Biochemist: The target is a bacterial RNA pseudouridine synthase: MKFRPPNQRHRPLSILHHEDSFVVVDKLPDFLSVPGRDADMDDCVVARIRELFPAARGSLAAHRLDMETSGLMVLGLTPDAHCHLSLQFEQRRVHKSYIALVEGIVEADAGHIELAFRVDVHNRPLQILDPIHGKRGITDWEVVERRPTNTRIRFIPHTGRTHQLRVHAAHPEGLGHPIIGDRLYGKPSSQGRMMLHSTTLTFHHPEDETQLKFEIPVPF

The starting nanobody, numbered sequentially like the target, is: QVQLVESGGGLVQPGGSLRLSCAASGFIFSVYAMNWVRQPPGKGLEWVSGILPGDGVETYADSVEGRFTIIRDNDKKMVYLQMTSLKTEDTAVYYCARYKGYIIGRKFKHEGQGTQVTVSS

Predicted starting complex, target first:
Amino acid sequence: MKFRPPNQRHRPLSILHHEDSFVVVDKLPDFLSVPGRDADMDDCVVARIRELFPAARGSLAAHRLDMETSGLMVLGLTPDAHCHLSLQFEQRRVHKSYIALVEGIVEADAGHIELAFRVDVHNRPLQILDPIHGKRGITDWEVVERRPTNTRIRFIPHTGRTHQLRVHAAHPEGLGHPIIGDRLYGKPSSQGRMMLHSTTLTFHHPEDETQLKFEIPVPF
Amino acid sequence: QVQLVESGGGLVQPGGSLRLSCAASGFIFSVYAMNWVRQPPGKGLEWVSGILPGDGVETYADSVEGRFTIIRDNDKKMVYLQMTSLKTEDTAVYYCARYKGYIIGRKFKHEGQGTQVTVSS
């Protein structure tokens, strides 16, 4: 089942850092990273960046967040910067962390998840556990705060598989506690959004290799 | 052309207060996070405070939290930094910026001339 983003044209794009060769933004929840296939799926981070920076060239996006996920993204504004950033993601030189609210109380303080998932070709876009044909995802996690009915978790993915944090959170062999508001693997939230936010992003400057680190507050 | 003009600096005694202003022009102000960064004498730039567009969520460096308040006015395209309980270590040139200023190994780049704050007896 494919979820469509709501109309978000009234909400502004948040630009956190801007240089000639790249930009760092805070993506809205329920908002596409790149254009969808349908005509009504053209409002996205890439499209908004092209409007703001008409001189930008190339594919721009070096990585994507799920439509439902909010938080940090970096985009190249030149082909060379985009290529450099894309290689950093491929070579796992980019480091990310996320904050989530998960259902229930997580009793352990920290943990490590290595599970292999693949798309369920009969129920797209769902991802299902497949130790033989899936692609291995690796996620470390730690509890930030326990609340009466939910737990705040920091997720540290070391790979970037489709829906990785969502399925690692929900699956009994993973954390066993779905992310609140996840329409595929969890229960609806009273806030009407998935409670997953990309909060830190560390990468190298595409021109001089200086290490850059960004951190943003969590909106939930 | 992009312009950021800082003002409101000066000489104050420890424990004193100042309010810095930043007038912005030449870009779509409402979509940018705005930040204050500072350069202490003989040191690199350090980030002080930031404010997001939209909901206006404020963030602060540990060294200034509880003493400084960042404020934005989208209609006037202004950012302010209300500083209280000033300390000698707050002495610096203060800049407003469209970036958070993670400047490891880079030369300092700023869009405005900055405003000098000097805290001394």

All structures and outcomes here are computed predictions, not measurements.

The first trial is Y32N. Binder Y32 rests against target I15 and hydrogen-bonds to target H18. How does the variant bind compared with the start?

Structural biologist: It is predicted to bind more weakly, with no reliable pose. Asparagine is probably too short to replace both the ring's packing and its hydrogen bond.

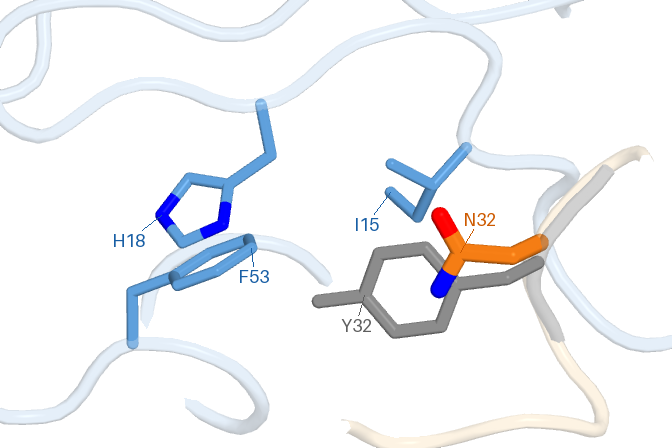
Y32N near target I15, H18 and F53, with the old side chain gray, the new one orange and target residues blue. Throughout, dashed lines are the polar contacts of just the one model drawn; the discussion ignores those that don't recur across predictions.

Biochemist: Binder V31 makes a backbone hydrogen bond with target I15, while I104 grazes target T210 and Q211, and G105 grazes T210. Is V31E with I104V and G105V an upgrade or a downgrade?

Structural biologist: A predicted downgrade. No convincing complex emerges, and the three substitutions cannot be judged separately.

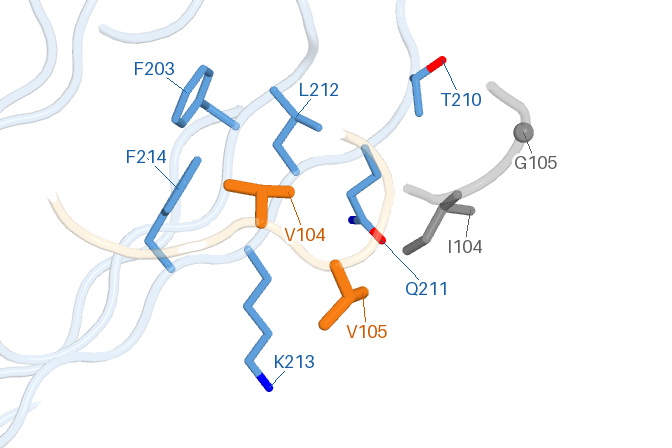
I104V and G105V laid onto the earlier pose, near target F203 and T210 through F214.

Biochemist: Binder N35 has no stable contact with the target. Does N35F help or hurt?

Structural biologist: Neither, in the prediction. F35 also makes no lasting contact. Binder Y102 gains a hydrogen bond to the backbone of target E215, without evident benefit. The start remains the parent sequence, the best so far and the basis for the next trial.

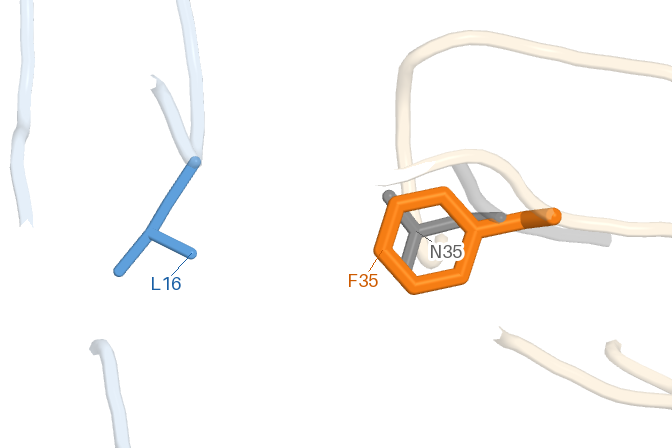
N35F with target L16.

Biochemist: Binder Y99 lies against target H17. Does Y99F weaken the interaction?

Structural biologist: No, the modelled interaction tightens greatly, and Y99F enters the parent sequence. F99 packs against target L16, H17 and H18. Burying a hydroxyl without a hydrogen-bond partner is costly, so removing it may let the ring settle more fully onto this strand.

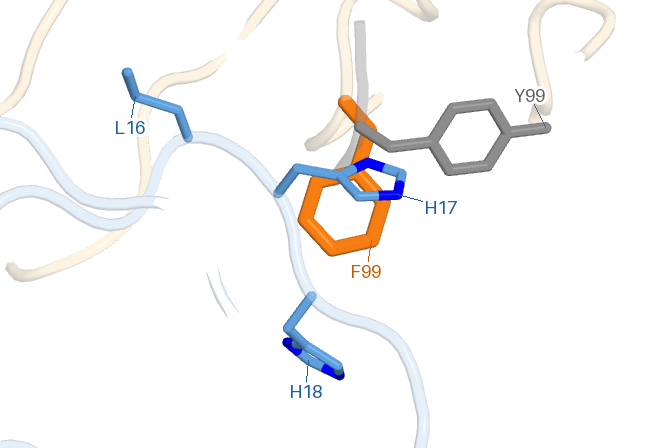
Y99F beside target L16, H17 and H18.

Biochemist: Binder Y32 now packs against target I15 and H18, keeping its hydrogen bond. Binder D55 forms a salt bridge with target R11, and Y102 has no steady partner. Does combining Y32I, D55E and Y102K reduce binding?

Structural biologist: Yes, predicted binding drops sharply, leaving no dependable pose. Isoleucine lacks tyrosine's ring and hydroxyl, a plausible cause, though the other substitutions may contribute.

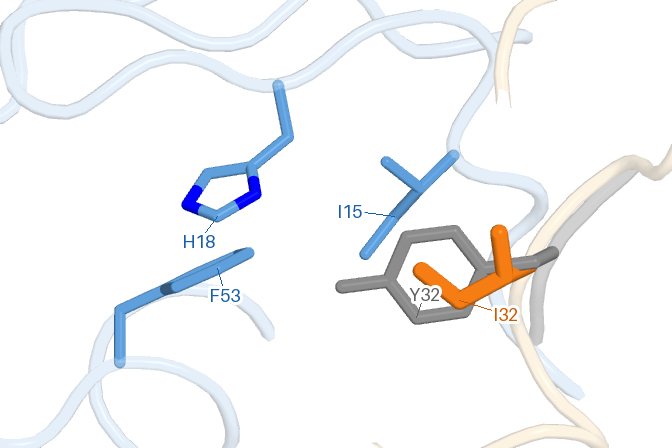
Y32I near target I15, H18 and F53.

Biochemist: Binder P53 sits against target S14, G54 brushes target P12, and F99 covers target L16 through H18. With P53G, G54V and F99Y, does the nanobody hold on more tightly?

Structural biologist: Seemingly not; its predicted grip loosens greatly, and its placement becomes uncertain. Restoring the hydroxyl probably undoes the earlier gain, and replacing proline and glycine may also reshape their loop.

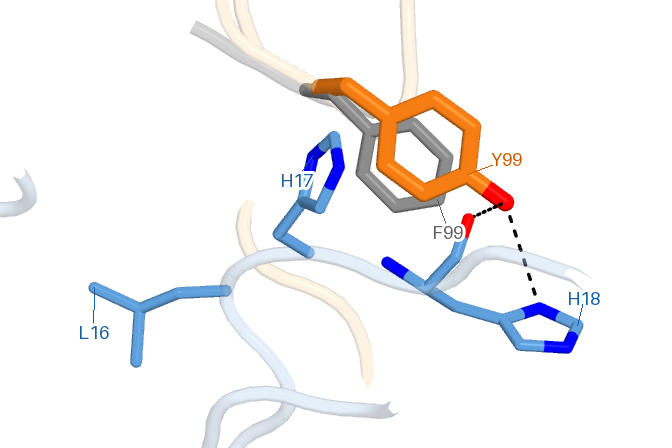
F99Y beside target L16, H17 and H18.

Biochemist: Besides its backbone bond, binder V31 contacts target I15 and the target's helix residue L52. Binder Y32 engages target I15 and H18, and G54 skims target P12. How does a variant with V31Y, Y32D and G54K compare with the parent sequence?

Structural biologist: It is expected to bind far more weakly, and has no trustworthy pose. Aspartate puts a short, charged group where a ring lay, which could be costly, but this trial does not isolate it.

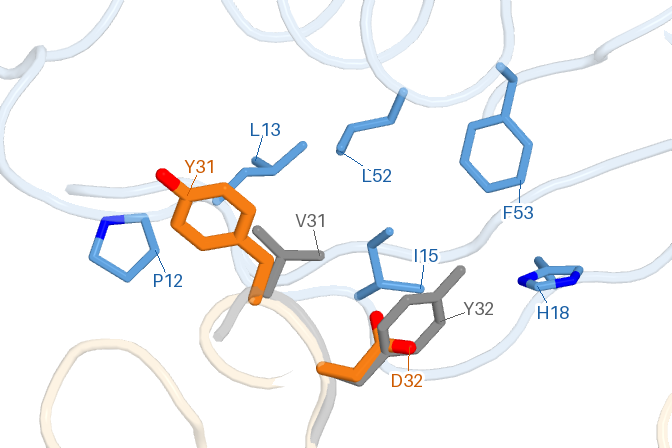
V31Y and Y32D laid onto the earlier pose, near target P12, L13, I15, H18, L52 and F53.

Biochemist: Binder Y32 meets target I15 and H18, P53 meets target S14, and I104 lightly touches target Q211 and L212. Is Y32H with P53S and I104N an upgrade or a downgrade?

Structural biologist: A large predicted downgrade, with a shifted pose. H32 keeps I15 but loses H18, S53 hydrogen-bonds to S14, and N104 has no stable contact. Binder F99 loses target L16 and H18, and binder T59 loses target P217. Binder A33 gains packing against L16 and binder R98 hydrogen-bonds to H18, but these additions apparently cannot repay the losses.

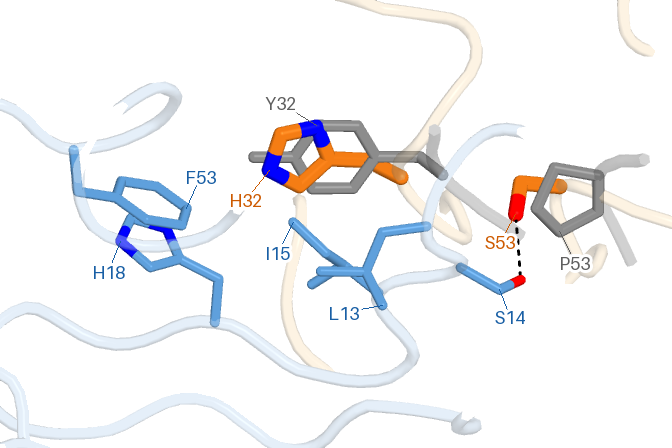
Y32H and P53S near target L13, S14, I15, H18 and F53.

Biochemist: Binder I28 just reaches target L52, V57 rests on target P217, and Y102 has no consistent contact. Do I28P, V57L and Y102F together help or hurt?

Structural biologist: They help predicted binding, and all three join the parent sequence. L57 spans target P217 and P219, while P28 still only grazes target L52 and F102 has no steady partner. A longer nonpolar side chain should suit those proline rings, although the gain belongs to the set.

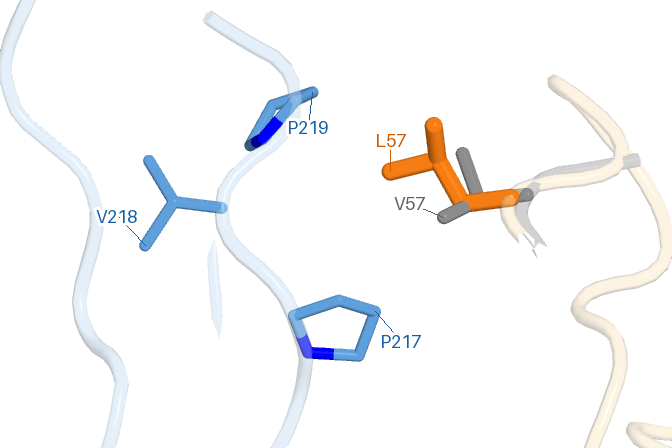
V57L beside target P217, V218 and P219.

Biochemist: Binder E58 makes no lasting contact with the target. Does E58T weaken the interaction?

Structural biologist: No, the computed interaction tightens, so E58T is carried forward. T58 has no steady target partner either, and the contacts do not explain the gain.

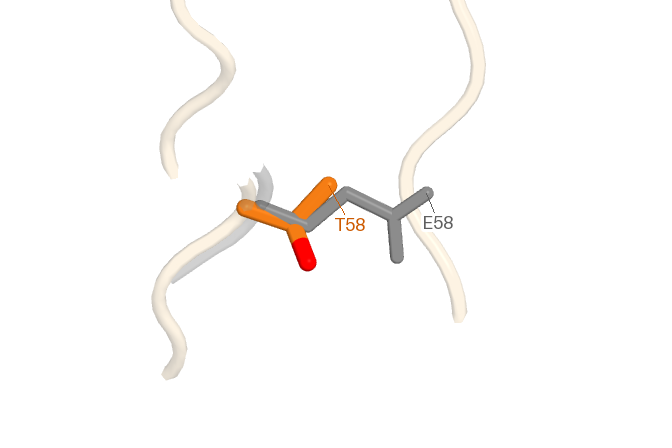
E58T, with no target residue close enough to be drawn.

Biochemist: Binder Y32 still packs against target I15 and H18 and hydrogen-bonds to the latter. Does Y32L reduce binding?

Structural biologist: Yes, it greatly reduces predicted binding, and no clear pose remains. Hydrophobicity alone seems insufficient: the site probably wants a flat ring together with a polar tip that reaches H18.

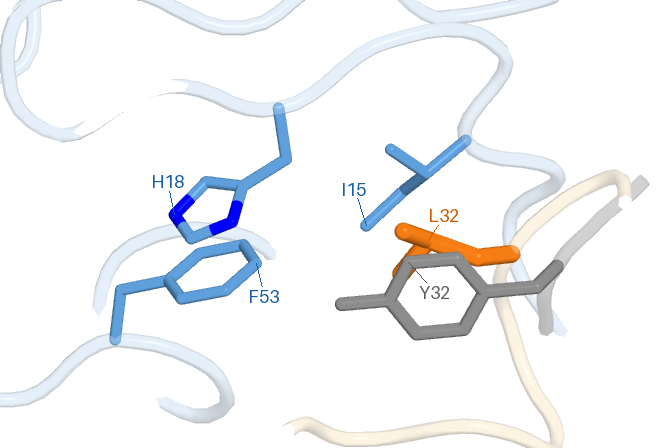
Y32L near target I15, H18 and F53.

Biochemist: In the current parent sequence, binder I104 packs against target H17, K213 and F214, with a backbone hydrogen bond to K213. Binder R98 brushes target L16 and H18, and K100 brushes target E215. Do R98A, K100R and I104R give a tighter hold?

Structural biologist: Seemingly not; the modelled grip is much looser, and the pose moves. R100 hydrogen-bonds to the E215 backbone, but A98 loses contact, R104 only skims target T210 through L212, and binder F99 loses target L16. Giving up isoleucine's packing is probably part of the cost.

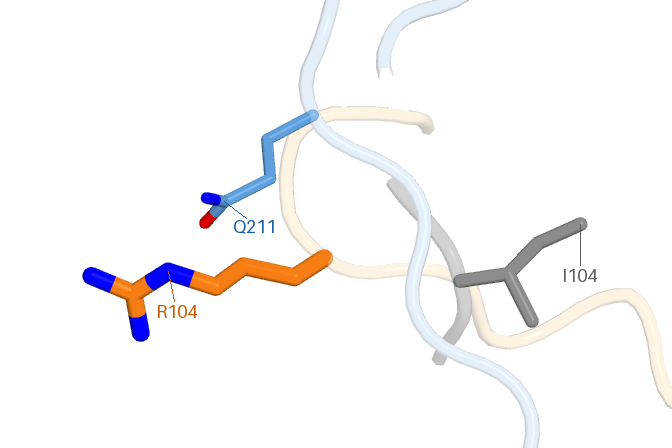
I104R near target Q211, with the old binder laid onto the new pose.

Biochemist: What about I104R alone, replacing that same contact with target H17, K213 and F214? How does it compare with the parent sequence?

Structural biologist: It is predicted to bind more weakly, though the loss is smaller than with all three substitutions. R104 merely grazes target D208 and T210, without the backbone bond. Binder A33 and I103 pick up target L16 and H17, respectively. The long, charged arginine seems a poor fit where isoleucine tucks in.

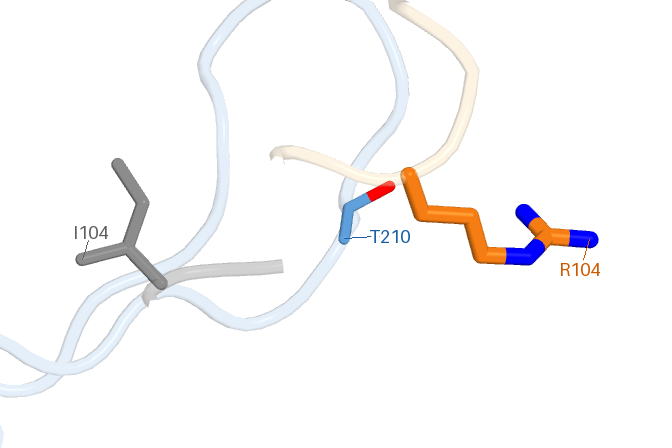
I104R near target T210, with the old binder laid onto the new pose.

Biochemist: Binder R106 forms salt bridges with target E19 and D208, hydrogen-bonds to H205, and lies against H205 and L212. Binder P28 grazes target L52, and P53 contacts target S14. Is P28N with P53K and R106S an upgrade or a downgrade?

Structural biologist: A steep downgrade in predicted binding, with no credible pose. Serine cannot form those salt bridges, and removing the prolines may loosen the loops, but the effects are entangled.

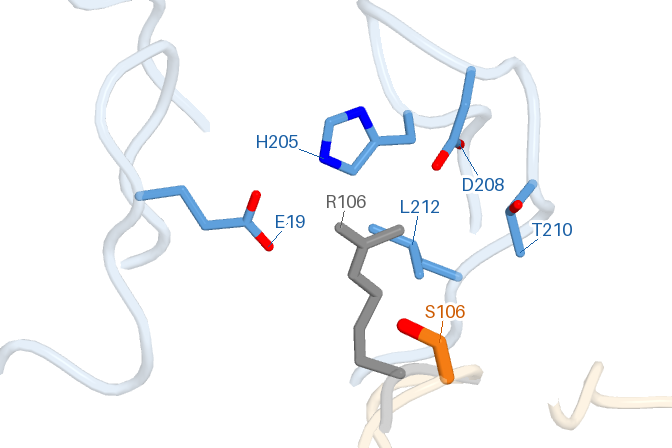
R106S among target E19, H205, D208, T210 and L212.

Biochemist: Binder R98 has only glancing contact with target L16 and H18. Does R98Y help or hurt?

Structural biologist: It hurts predicted binding badly. Y98 just brushes L16. Binder A33 and I103 gain packing against target L16 and L212, respectively, but binder F99 loses L16 and H18, and binder V31 loses target L52. Arginine may matter indirectly, by positioning its neighbour F99.

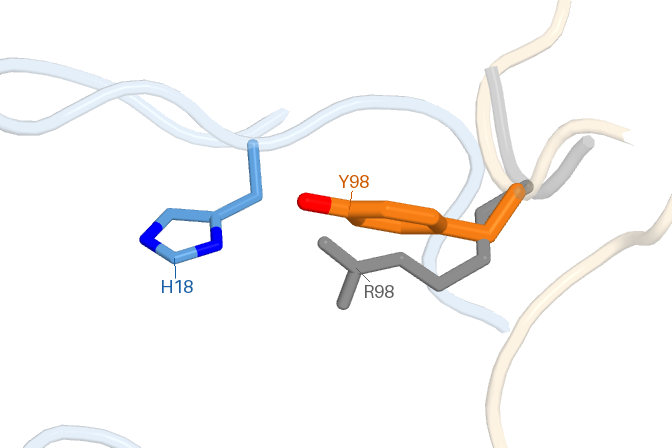
R98Y near target H18.

Biochemist: Binder R106 bridges target E19 and D208 while contacting H205 and L212. Does R106Q weaken the interaction?

Structural biologist: Yes, the predicted interaction weakens. Q106 hydrogen-bonds to E19 and keeps L212, but the salt bridges and H205 contacts disappear. Binder I104 also trades target H17 and F214 for Q211. This acidic patch appears to favor a long, positive side chain over a neutral amide.

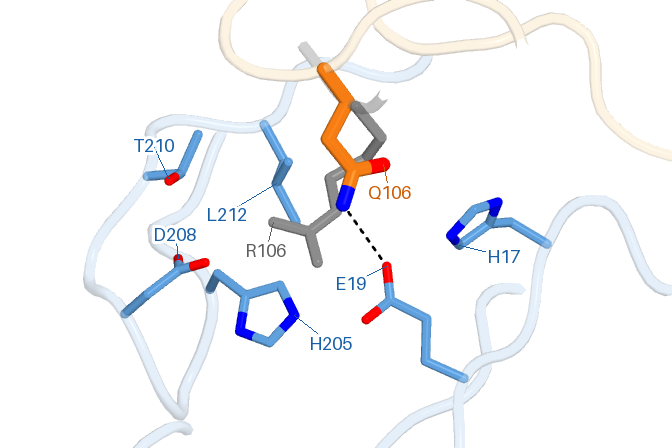
R106Q among target H17, E19, H205, D208, T210 and L212.

Biochemist: Binder V31 bonds to the target I15 backbone and contacts target L52, G54 skims target P12, and I104 sits against target H17, K213 and F214. Do V31T, G54S and I104H tighten the hold?

Structural biologist: Seemingly not; the computed grip loosens. T31 keeps the backbone bond but packs against I15 instead, and S54 settles against P12. H104 only brushes target T210 and L212, and binder R106 loses its hydrogen bond to target H205. The lost isoleucine contacts echo I104R, though any of these substitutions could contribute.

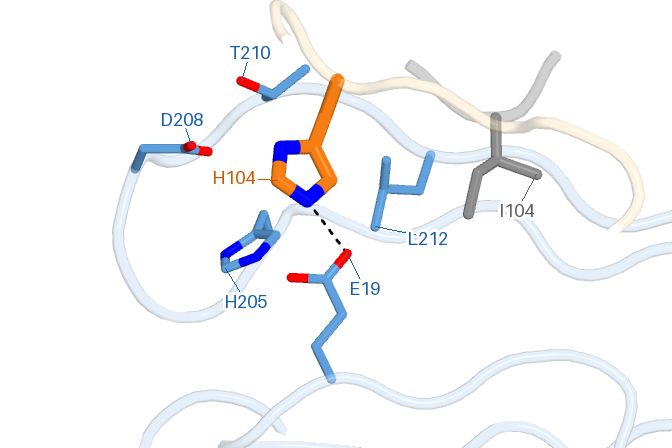
I104H near target E19, H205, D208, T210 and L212, with the old binder laid onto the new pose.

Biochemist: Which design ranks highest overall?

Structural biologist: The one carrying I28P, V57L, E58T, Y99F and Y102F. It has a confidently modelled interface and is predicted to bind far better than the start: QVQLVESGGGLVQPGGSLRLSCAASGFPFSVYAMNWVRQPPGKGLEWVSGILPGDGLTTYADSVEGRFTIIRDNDKKMVYLQMTSLKTEDTAVYYCARFKGFIIGRKFKHEGQGTQVTVSS

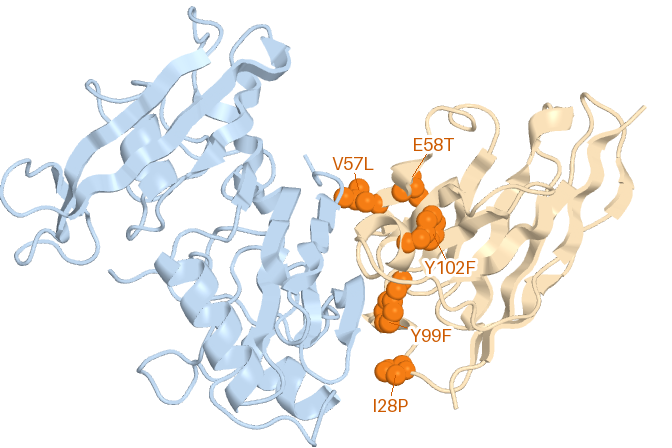
The whole final complex, with the target pale blue, the binder pale orange and side chains that differ from the start as orange spheres.

Biochemist: What does this target want from a binder?

Structural biologist: The predictions favor a binder that pairs with the target strand from S14 to H18. Binder V31 and A33 make backbone hydrogen bonds to I15, with P53 against S14. The aromatic positions differ: binder 32 favors tyrosine, which packs and hydrogen-bonds to H18, whereas 99 favors phenylalanine, without the hydroxyl.

They also favor a nonpolar isoleucine at binder 104, against target H17, K213 and F214, and a positive arginine at 106 for target E19 and D208. Binder L52, L57 and T59 cover target P217, with L57 reaching P219, though its benefit is not isolated. Threonine is preferred over glutamate at 58 for reasons the contacts leave open.

They argue against shorter or aliphatic replacements at binder 32, arginine and perhaps other polar residues at 104, and losing the charge at 106. They also favor keeping binder R98, which hardly touches the target but may support a neighbour that does.